A nanobody against a Nif11 domain-containing protein

The target, a Nif11 domain-containing protein from Synechococcales, had the sequence: MDNHSQGNEDNLLIDRIHALSMALRSSPNLASMVRSSTNPQQIVDIAQSLNIEISIQLLRKFSSQLSAPYWPWENQNSEMRRKFFED

The starting nanobody (VHH) had the sequence: QVKLEESGGGLVQAGRSLRLSCAASEHLSSLVTIGWFRQAPGKERESVAVIIVDSSVISYADSVKGRFTISRDNAKKTLYLQMNSLKPEDTAVYYCAALPFDSGGKRSWGQGTQVTVSS

Co-folded model of the target and the binder:
Amino acid sequence: MDNHSQGNEDNLLIDRIHALSMALRSSPNLASMVRSSTNPQQIVDIAQSLNIEISIQLLRKFSSQLSAPYWPWENQNSEMRRKFFED
Amino acid sequence: QVKLEESGGGLVQAGRSLRLSCAASEHLSSLVTIGWFRQAPGKERESVAVIIVDSSVISYADSVKGRFTISRDNAKKTLYLQMNSLKPEDTAVYYCAALPFDSGGKRSWGQGTQVTVSS
């Protein structure tokens, strides 16, 4: 119905992923926690500790674009990334 | 396992100030984040102010910017929240919360301290 509304909502959600990424670049300890995560809820919980509201669905949606070394899938093939989000 | 104990809550008149303290059982450098959260009656718990410990980056909720100041004393293992220009809307139970290393993202929470702001 309203493409502007959907597009604006996606941009706001992308801003949250960027805020999380900025925090991870500034904090080796936070980055280490994310790198050690074994499921997406752990990353959501870490983000919540920073007052950054994201969902597993949002994280999955943009995961193929998240290639920095501290992501647990760190440019892994699509099967490894898919497995992280399924289990 | 870090233990957190809040103190300093009470009844205060609108427009006045209150300072909360949170004593931690460990040095703050052993934590990844530490901060203040609050829950008003009938509402969900919300973030107030958070410190990323190793970078010292601080984040505030929009509703408290310019009125509240988070700070810490590493030697005393204590986190503070200075709350100025208090409003009735600030009435809540205030919680200290910390994210330790190797927690899997799971925060440790204090018991909470009640702040009540009368008009």

The site was mostly helical. It included the hydrophobic target residues Leu30, Met33, Ile46 and Leu50, together with polar residues in two stretches, Ser26 to Asn29 and Gln42 to Asn51, and with Ser36 and Ser37 between them in the sequence. Residues are numbered sequentially along each chain, without an antibody numbering scheme. All structures and outcomes were computed, with binding judged from models of the complex and never measured.

In the starting model, the binder's Val32 in CDR1 lay against target Asn29, Leu30 and Met33. From CDR2, Ile52 rested on target Leu50, Ser55 met target Ser26, and Asp54 hydrogen-bonded to target Ser27 and Asn29. From CDR3, Leu99 contacted target Met33 and Phe101 contacted target Asn29. Each trial introduced mutations into the incumbent, the best design up to that point, and was compared with it.

1. Ser59 to Asn in CDR2 and Gly105 to Arg in CDR3 gave a poorer predicted binder. The binder's position 59 only grazed target Leu50 and Asn51 with either side chain. Gly105 had scarcely reached target Met33, whereas the arginine lay against Met33 and Gln42 and hydrogen-bonded to the backbone of Met33 and to both backbone and side chain of Ser36. These added contacts did not explain the decline, and neither mutation could be blamed separately. The starting design remained the incumbent.

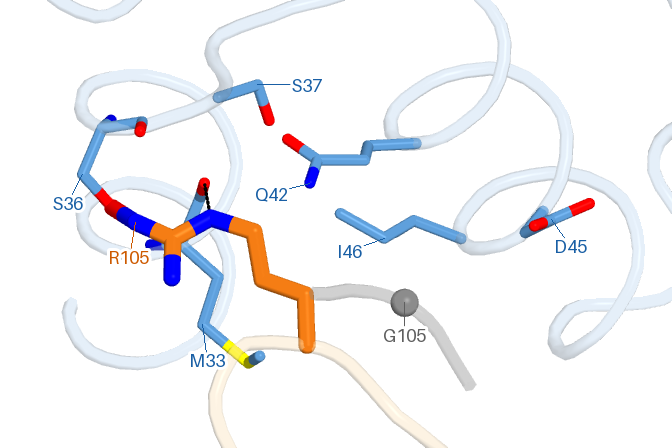
Gly105 to Arg near target Met33, Ser36 and Gln42, with the old side chain in gray, the new one in orange and target residues in blue, as in all the close-ups. Each close-up shows one of several predicted models, with close polar atoms joined by dashes; only those that persist from model to model count as bonds in the text.

2. The predicted effect of Ser59 to Ile in CDR2, together with Leu99 to Tyr in CDR3, was positive. Where the serine had been at the margin of contact, Ile59 settled against target Leu50, as did the binder's unchanged Val50. Tyr99 kept the leucine's contact with target Met33 and extended to Ile46. A branched aliphatic chain and an aromatic ring both suit such nonpolar partners, so fuller coverage of the hydrophobic surface was a plausible cause, although the share of each mutation was unknown. Both were carried forward.

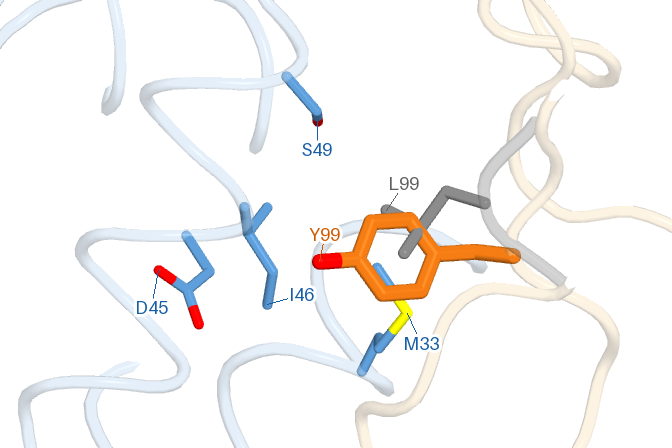
Leu99 to Tyr, shown with target Met33, Asp45, Ile46 and Ser49.

3. Ser55 to Met, in CDR2, made a much poorer predicted binder. The serine had sat against target Ser26, but the methionine variant could not be placed on the target with confidence, so its contacts were unknown. A long, nonpolar side chain may have been ill suited to this polar edge of the site. The mutation was discarded.

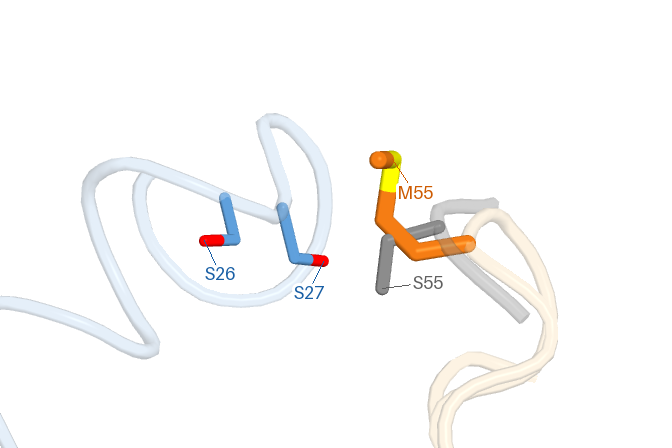
Ser55 to Met beside target Ser26 and Ser27.

4. Asp54 to Ile and Ser55 to Arg, adjacent in CDR2, had a strongly negative predicted effect. In the incumbent, Asp54 hydrogen-bonded to target Ser27 and to the side chain and backbone of Asn29, while Ser55 touched target Ser26. No reliable complex emerged for the variant. An isoleucine side chain cannot accept hydrogen bonds, and arginine is far bulkier than serine, so either change could have been responsible. Neither was kept.

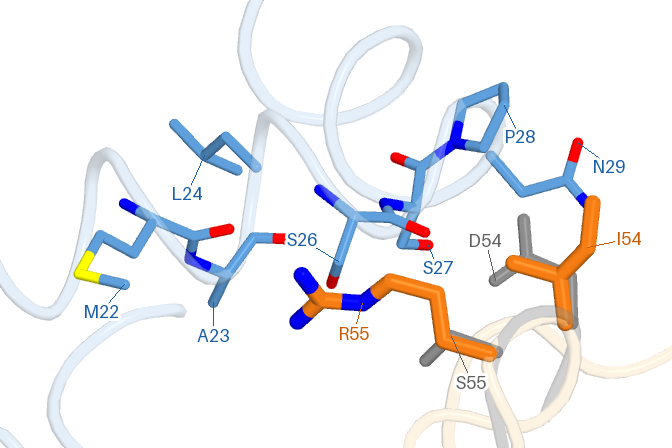
Asp54 to Ile and Ser55 to Arg, laid onto the incumbent's pose near target Ser26, Ser27, Pro28 and Asn29.

5. Thr33 to Tyr in CDR1, Val50 to Glu in CDR2 and Gly105 to Arg in CDR3 produced a far poorer predicted binder. The binder's Val50 had rested on target Leu50, Thr33 had brushed target Leu30 and Leu50, and Gly105 had brushed target Gln42. The variant's binding mode was uncertain. Placing a carboxylate against a leucine is usually costly, and the tyrosine might have crowded the same region, but these remained conjectures. The incumbent stood.

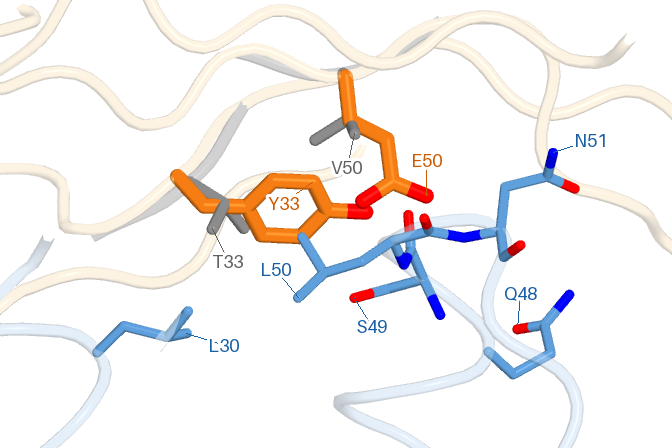
Val50 to Glu and Thr33 to Tyr, superimposed on the incumbent's pose with target Leu30, Ser49 and Leu50.

6. With Val50 to Asn and Asp54 to Arg, both in CDR2, the predicted effect was strongly negative. The first mutation put a polar amide in place of a nonpolar partner of target Leu50. The second replaced the short acidic group bonded to target Ser27 and Asn29 with a long, positively charged hydrogen-bond donor. Both were plausible mismatches, though the model gave no trustworthy arrangement in which to examine them. The pair was dropped.

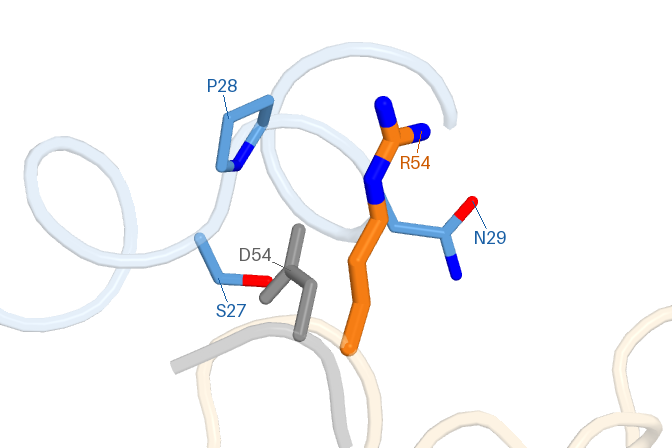
Asp54 to Arg next to target Ser27, Pro28 and Asn29.

7. Ser55 to Gly in CDR2 and Arg107 to Asp in CDR3 yielded a much poorer predicted binder. The binder's Ser55 had contacted target Ser26, and its Arg107 had lain against target Ser49. Glycine removed a side chain and may have loosened the loop, while aspartate brought negative charge into the neighbourhood of target Asp45. With no dependable model of the complex, neither explanation could be confirmed, and the incumbent was retained.

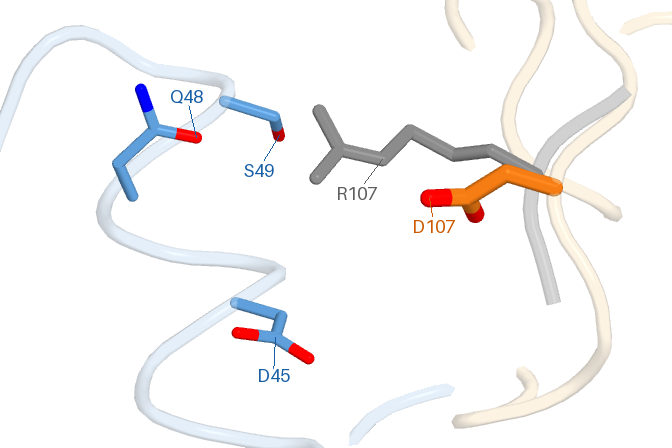
Arg107 to Asp, placed on the incumbent's pose near target Asp45, Gln48 and Ser49.

8. Thr33 to Ile, in CDR1, gave a better predicted binder. The threonine had hardly touched target Leu30 and Leu50, and the isoleucine made close contact with both. It preserved the branched shape while exchanging a hydroxyl for a larger hydrocarbon group, which probably suited the two leucines.

The interface also adjusted elsewhere. The binder's Arg107 formed a salt bridge with target Asp45 and a hydrogen bond to Ser49, and the binder's Val50 gained contact with that serine. Contacts from binder Ser47 to target Asn51 and from binder Ser55 to target Ser26 were lost. The gain belonged to this one mutation, though perhaps partly through these indirect effects, and the variant became the incumbent.

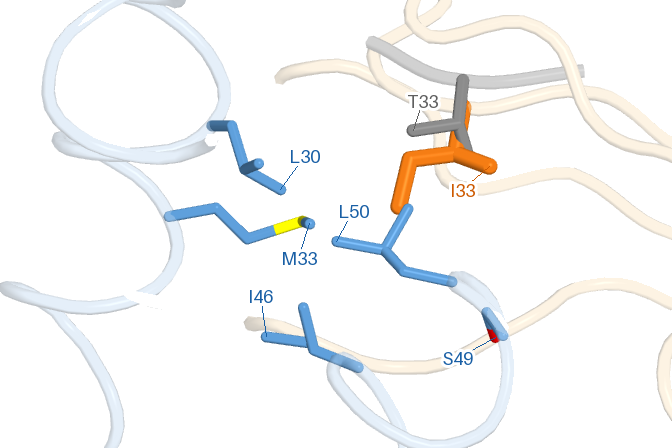
Thr33 to Ile among target Leu30, Met33, Ile46 and Leu50.

9. The combination of Val32 to Asp in CDR1, Val50 to Thr in CDR2 and Phe101 to Lys in CDR3 had a negative predicted effect. Asp32 hydrogen-bonded to target Asn29 and still met Met33, but lacked the valine's contact with Leu30. Thr50 bonded to the backbone of target Ser49 and no longer lay against Leu50. Lys101 barely reached target Asn29, on which the phenyl ring had rested.

The binder's Ile33 also shifted from target Leu50 toward Met33 and Ser49. In the framework, Phe37 gained contact with target Gln48 and Ser47 lost contact with target Ser49. The new hydrogen bonds apparently did not repay the lost nonpolar contact with the leucines, and none of the mutations was adopted.

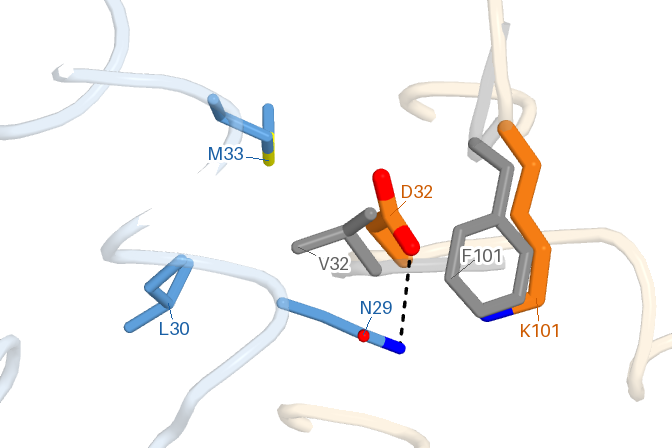
Val32 to Asp and Phe101 to Lys, shown with target Asn29, Leu30 and Met33.

10. Gly104 to Val, in CDR3, was neutral in its predicted effect. Both residues hydrogen-bonded to target Gln42 through their own backbone. Such a bond needs no particular side chain, and the valine found no additional partner, which probably accounted for the indifference. Glycine stayed.

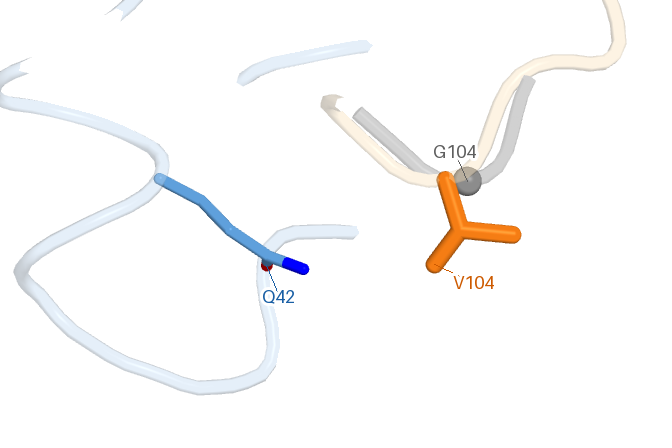
Gly104 to Val beside target Gln42.

11. Phe101 to Tyr, in CDR3, left predicted binding essentially unchanged. Either ring rested on target Asn29, and the added hydroxyl made no hydrogen bond to the target. The ring appeared to be the relevant feature, and the incumbent kept its phenylalanine.

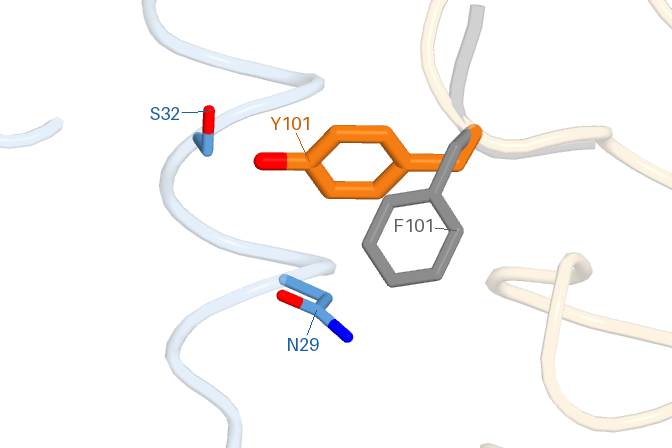
Phe101 to Tyr near target Asn29 and Ser32.

12. Val32 to Met in CDR1, Ile59 to Ser in CDR2 and Gly104 to Ser in CDR3 made a far poorer predicted binder. Previously, Val32 had fitted against target Asn29, Leu30 and Met33, Ile59 against target Leu50, and the Gly104 backbone had bonded to target Gln42. The variant had no well-defined position on the target. Since position 104 had tolerated valine, the longer chain at 32 and the loss of hydrophobic bulk at 59 were the likelier causes, though neither was isolated. All three were set aside.

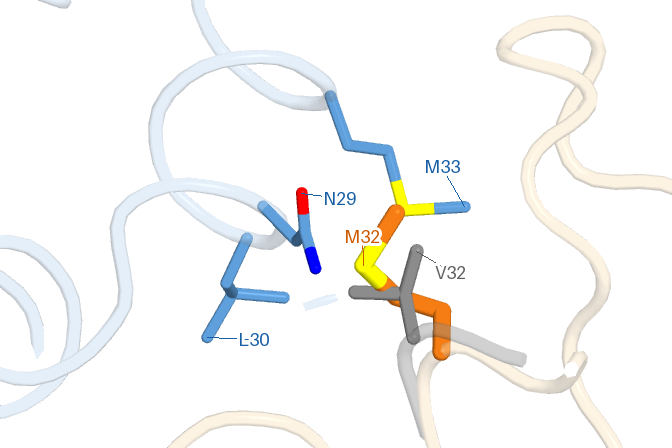
Val32 to Met with target Asn29, Leu30 and Met33.

13. For Ser55 to Asn in CDR2, with Ser103 to Thr and Gly105 to Pro in CDR3, the predicted effect was positive. Ser55 had by then only skimmed target Ser26 and Ser27, whereas Asn55 hydrogen-bonded to the backbone and side chain of Ser26. Pro105 lay against target Ser37 and Gln42, replacing the glycine's faint contacts with Met33 and Gln42. Thr103 had no consistent partner, where the serine had just reached target Met33, and the backbone bond from binder Gly104 to target Gln42 disappeared.

A short amide suits a polar edge, and proline may have stiffened CDR3 as well as adding contact surface. The credit could not be divided, and all three mutations entered the incumbent.

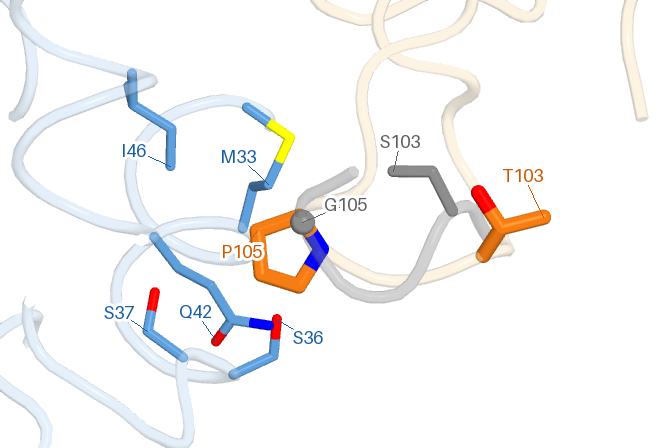
Gly105 to Pro and Ser103 to Thr near target Met33, Ser37 and Gln42.

14. Asp54 to Ser, in CDR2, resulted in a poorer predicted binder. The serine preserved a hydrogen bond to target Ser27, but lost the aspartate's close contact with Ser27 and Asn29 and its bond to the Asn29 backbone. A carboxylate is well suited to accepting a bond from a backbone NH near the start of a helix, and the shorter hydroxyl seemed only a partial substitute. Aspartate was retained.

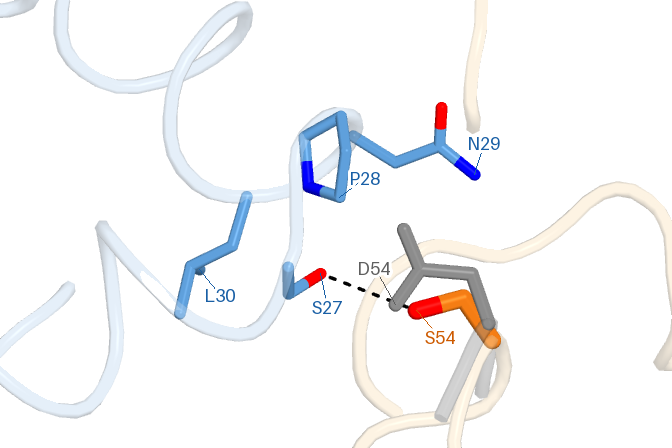
Asp54 to Ser, shown with target Ser27, Pro28, Asn29 and Leu30.

15. Ile52 to Gln in CDR2 and Pro105 to Lys in CDR3 had a large negative predicted effect. Gln52 still touched target Leu50, but offered a polar-ended chain in place of pure hydrocarbon. Lys105 made no lasting contact, giving up the proline's hold on target Ser37 and Gln42. A worse match to the leucine, a more mobile CDR3 or both could have contributed. The incumbent was unchanged.

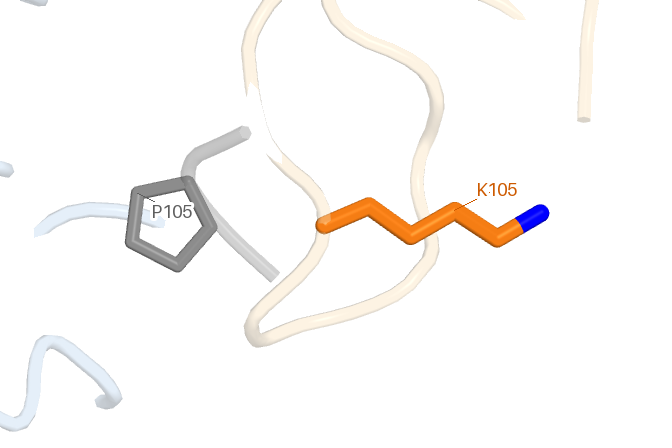
Pro105 to Lys, with the old binder laid onto the new pose and no target residue close enough to be drawn.

16. Val32 to Pro, in CDR1, gave a much poorer predicted binder. Proline kept the contacts with target Asn29 and Met33 but lost Leu30, as aspartate had in trial 9. The binder's Tyr99 gained hydrogen bonds to target Ser49 and the Asp45 backbone, evidently without compensating. The missing leucine contact probably mattered, and the ring's restriction of the CDR1 backbone may have added to the cost. Valine was kept.

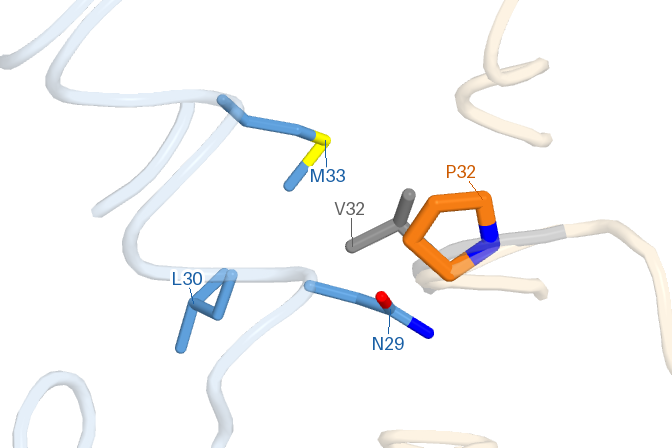
Val32 to Pro against target Asn29, Leu30 and Met33.

17. The predicted effect of Val32 to Ile, in CDR1, was negligible. Isoleucine reproduced the valine's contacts with target Asn29, Leu30 and Met33. Set beside the variants containing aspartate, methionine or proline, this suggested a preference for a hydrophobic side chain branched at its beta carbon, with room for one more carbon but no reward for it. The mutation was not carried forward.

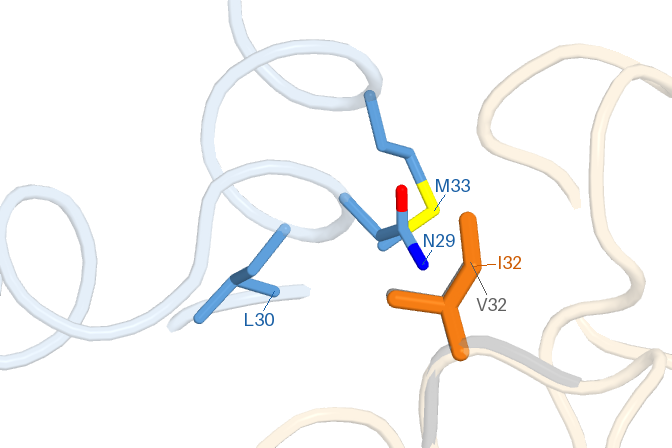
Val32 to Ile against target Asn29, Leu30 and Met33.

18. Ile52 to Val, in CDR2, was neither a better nor a poorer predicted binder. The isoleucine had rested on target Leu50, while the shorter valine only grazed Leu50 and Ser27. Close contact from this position thus seemed dispensable, perhaps because the binder's Val50 and Ile59 also served that leucine. Isoleucine remained in place.

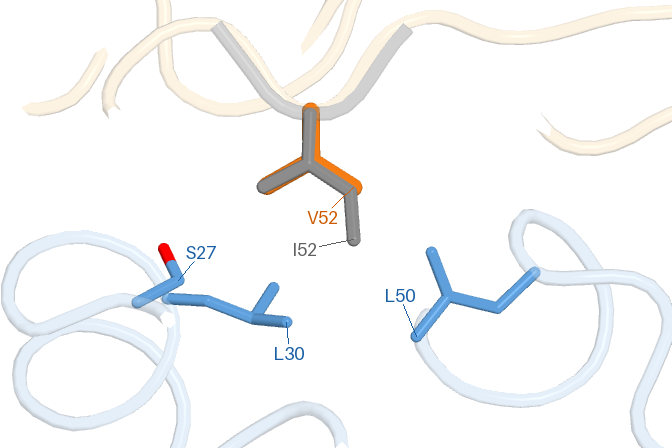
Ile52 to Val near target Ser27, Leu30 and Leu50.

19. Asp54 to Val, in CDR2, had a strongly negative predicted effect. Valine's side chain could replace none of the aspartate's hydrogen bonding to target Ser27 and the Asn29 backbone, and the variant yielded no convincing complex. The milder loss with serine, which kept the bond to Ser27, supported the inference that this position needed a small hydrogen-bond acceptor. The mutation was rejected.

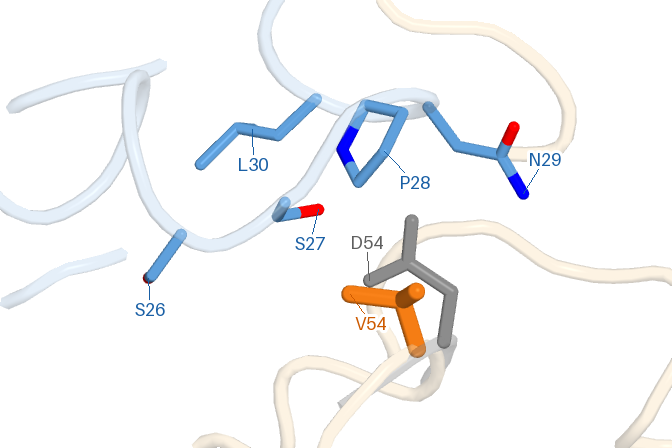
Asp54 to Val, laid onto the incumbent's pose with target Ser26, Ser27, Pro28 and Asn29.

The best design overall was the incumbent from trial 13, with the sequence: QVKLEESGGGLVQAGRSLRLSCAASEHLSSLVIIGWFRQAPGKERESVAVIIVDNSVIIYADSVKGRFTISRDNAKKTLYLQMNSLKPEDTAVYYCAAYPFDTGPKRSWGQGTQVTVSS

It carried Thr33 to Ile, Ser55 to Asn, Ser59 to Ile, Leu99 to Tyr, Ser103 to Thr and Gly105 to Pro. It was a far better predicted binder than the starting design, and its interface was modelled with confidence. In that model, the binder's Ile33 lay against target Leu30 and Met33, Tyr99 also bonded to the backbone of target Ile46, and Arg107 bonded to target Gln48 and Ser49. The framework took part too, with Phe37 and Ser47 meeting target Ser49 and the Arg45 backbone bonding to target Gln48.

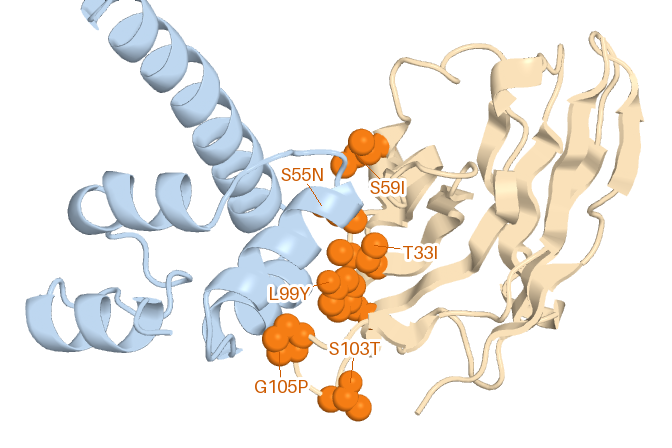
The whole final complex, with the target in pale blue, the binder in pale orange and side chains that differ from the start as orange spheres.

The predictions favored a binder that covered target Leu30, Met33, Ile46 and Leu50 with well-fitted hydrophobic side chains: valine or isoleucine at binder position 32, isoleucine at 33, valine at 50, and isoleucine at 59 together with tyrosine at 99. Position 52 accepted isoleucine or valine, and either phenylalanine or tyrosine at 101 served against target Asn29. At the polar edge, they favored aspartate at 54 for target Ser27 and Asn29. Asparagine at 55 for target Ser26 and proline at 105 for target Ser37 and Gln42 were supported only as part of a combination, and arginine at 107 suited the region of target Asp45, Gln48 and Ser49.

The clearest changes to avoid were proline at binder position 32, methionine at 55 and replacement of Asp54, especially by a nonpolar residue. Combinations that put polar or charged groups against the target's leucines, a long basic chain at 105 or an acid at 107 were also disfavored. Additional hydrogen bonds did not rescue the predicted binding of designs that had given up contact with the hydrophobic center of the site.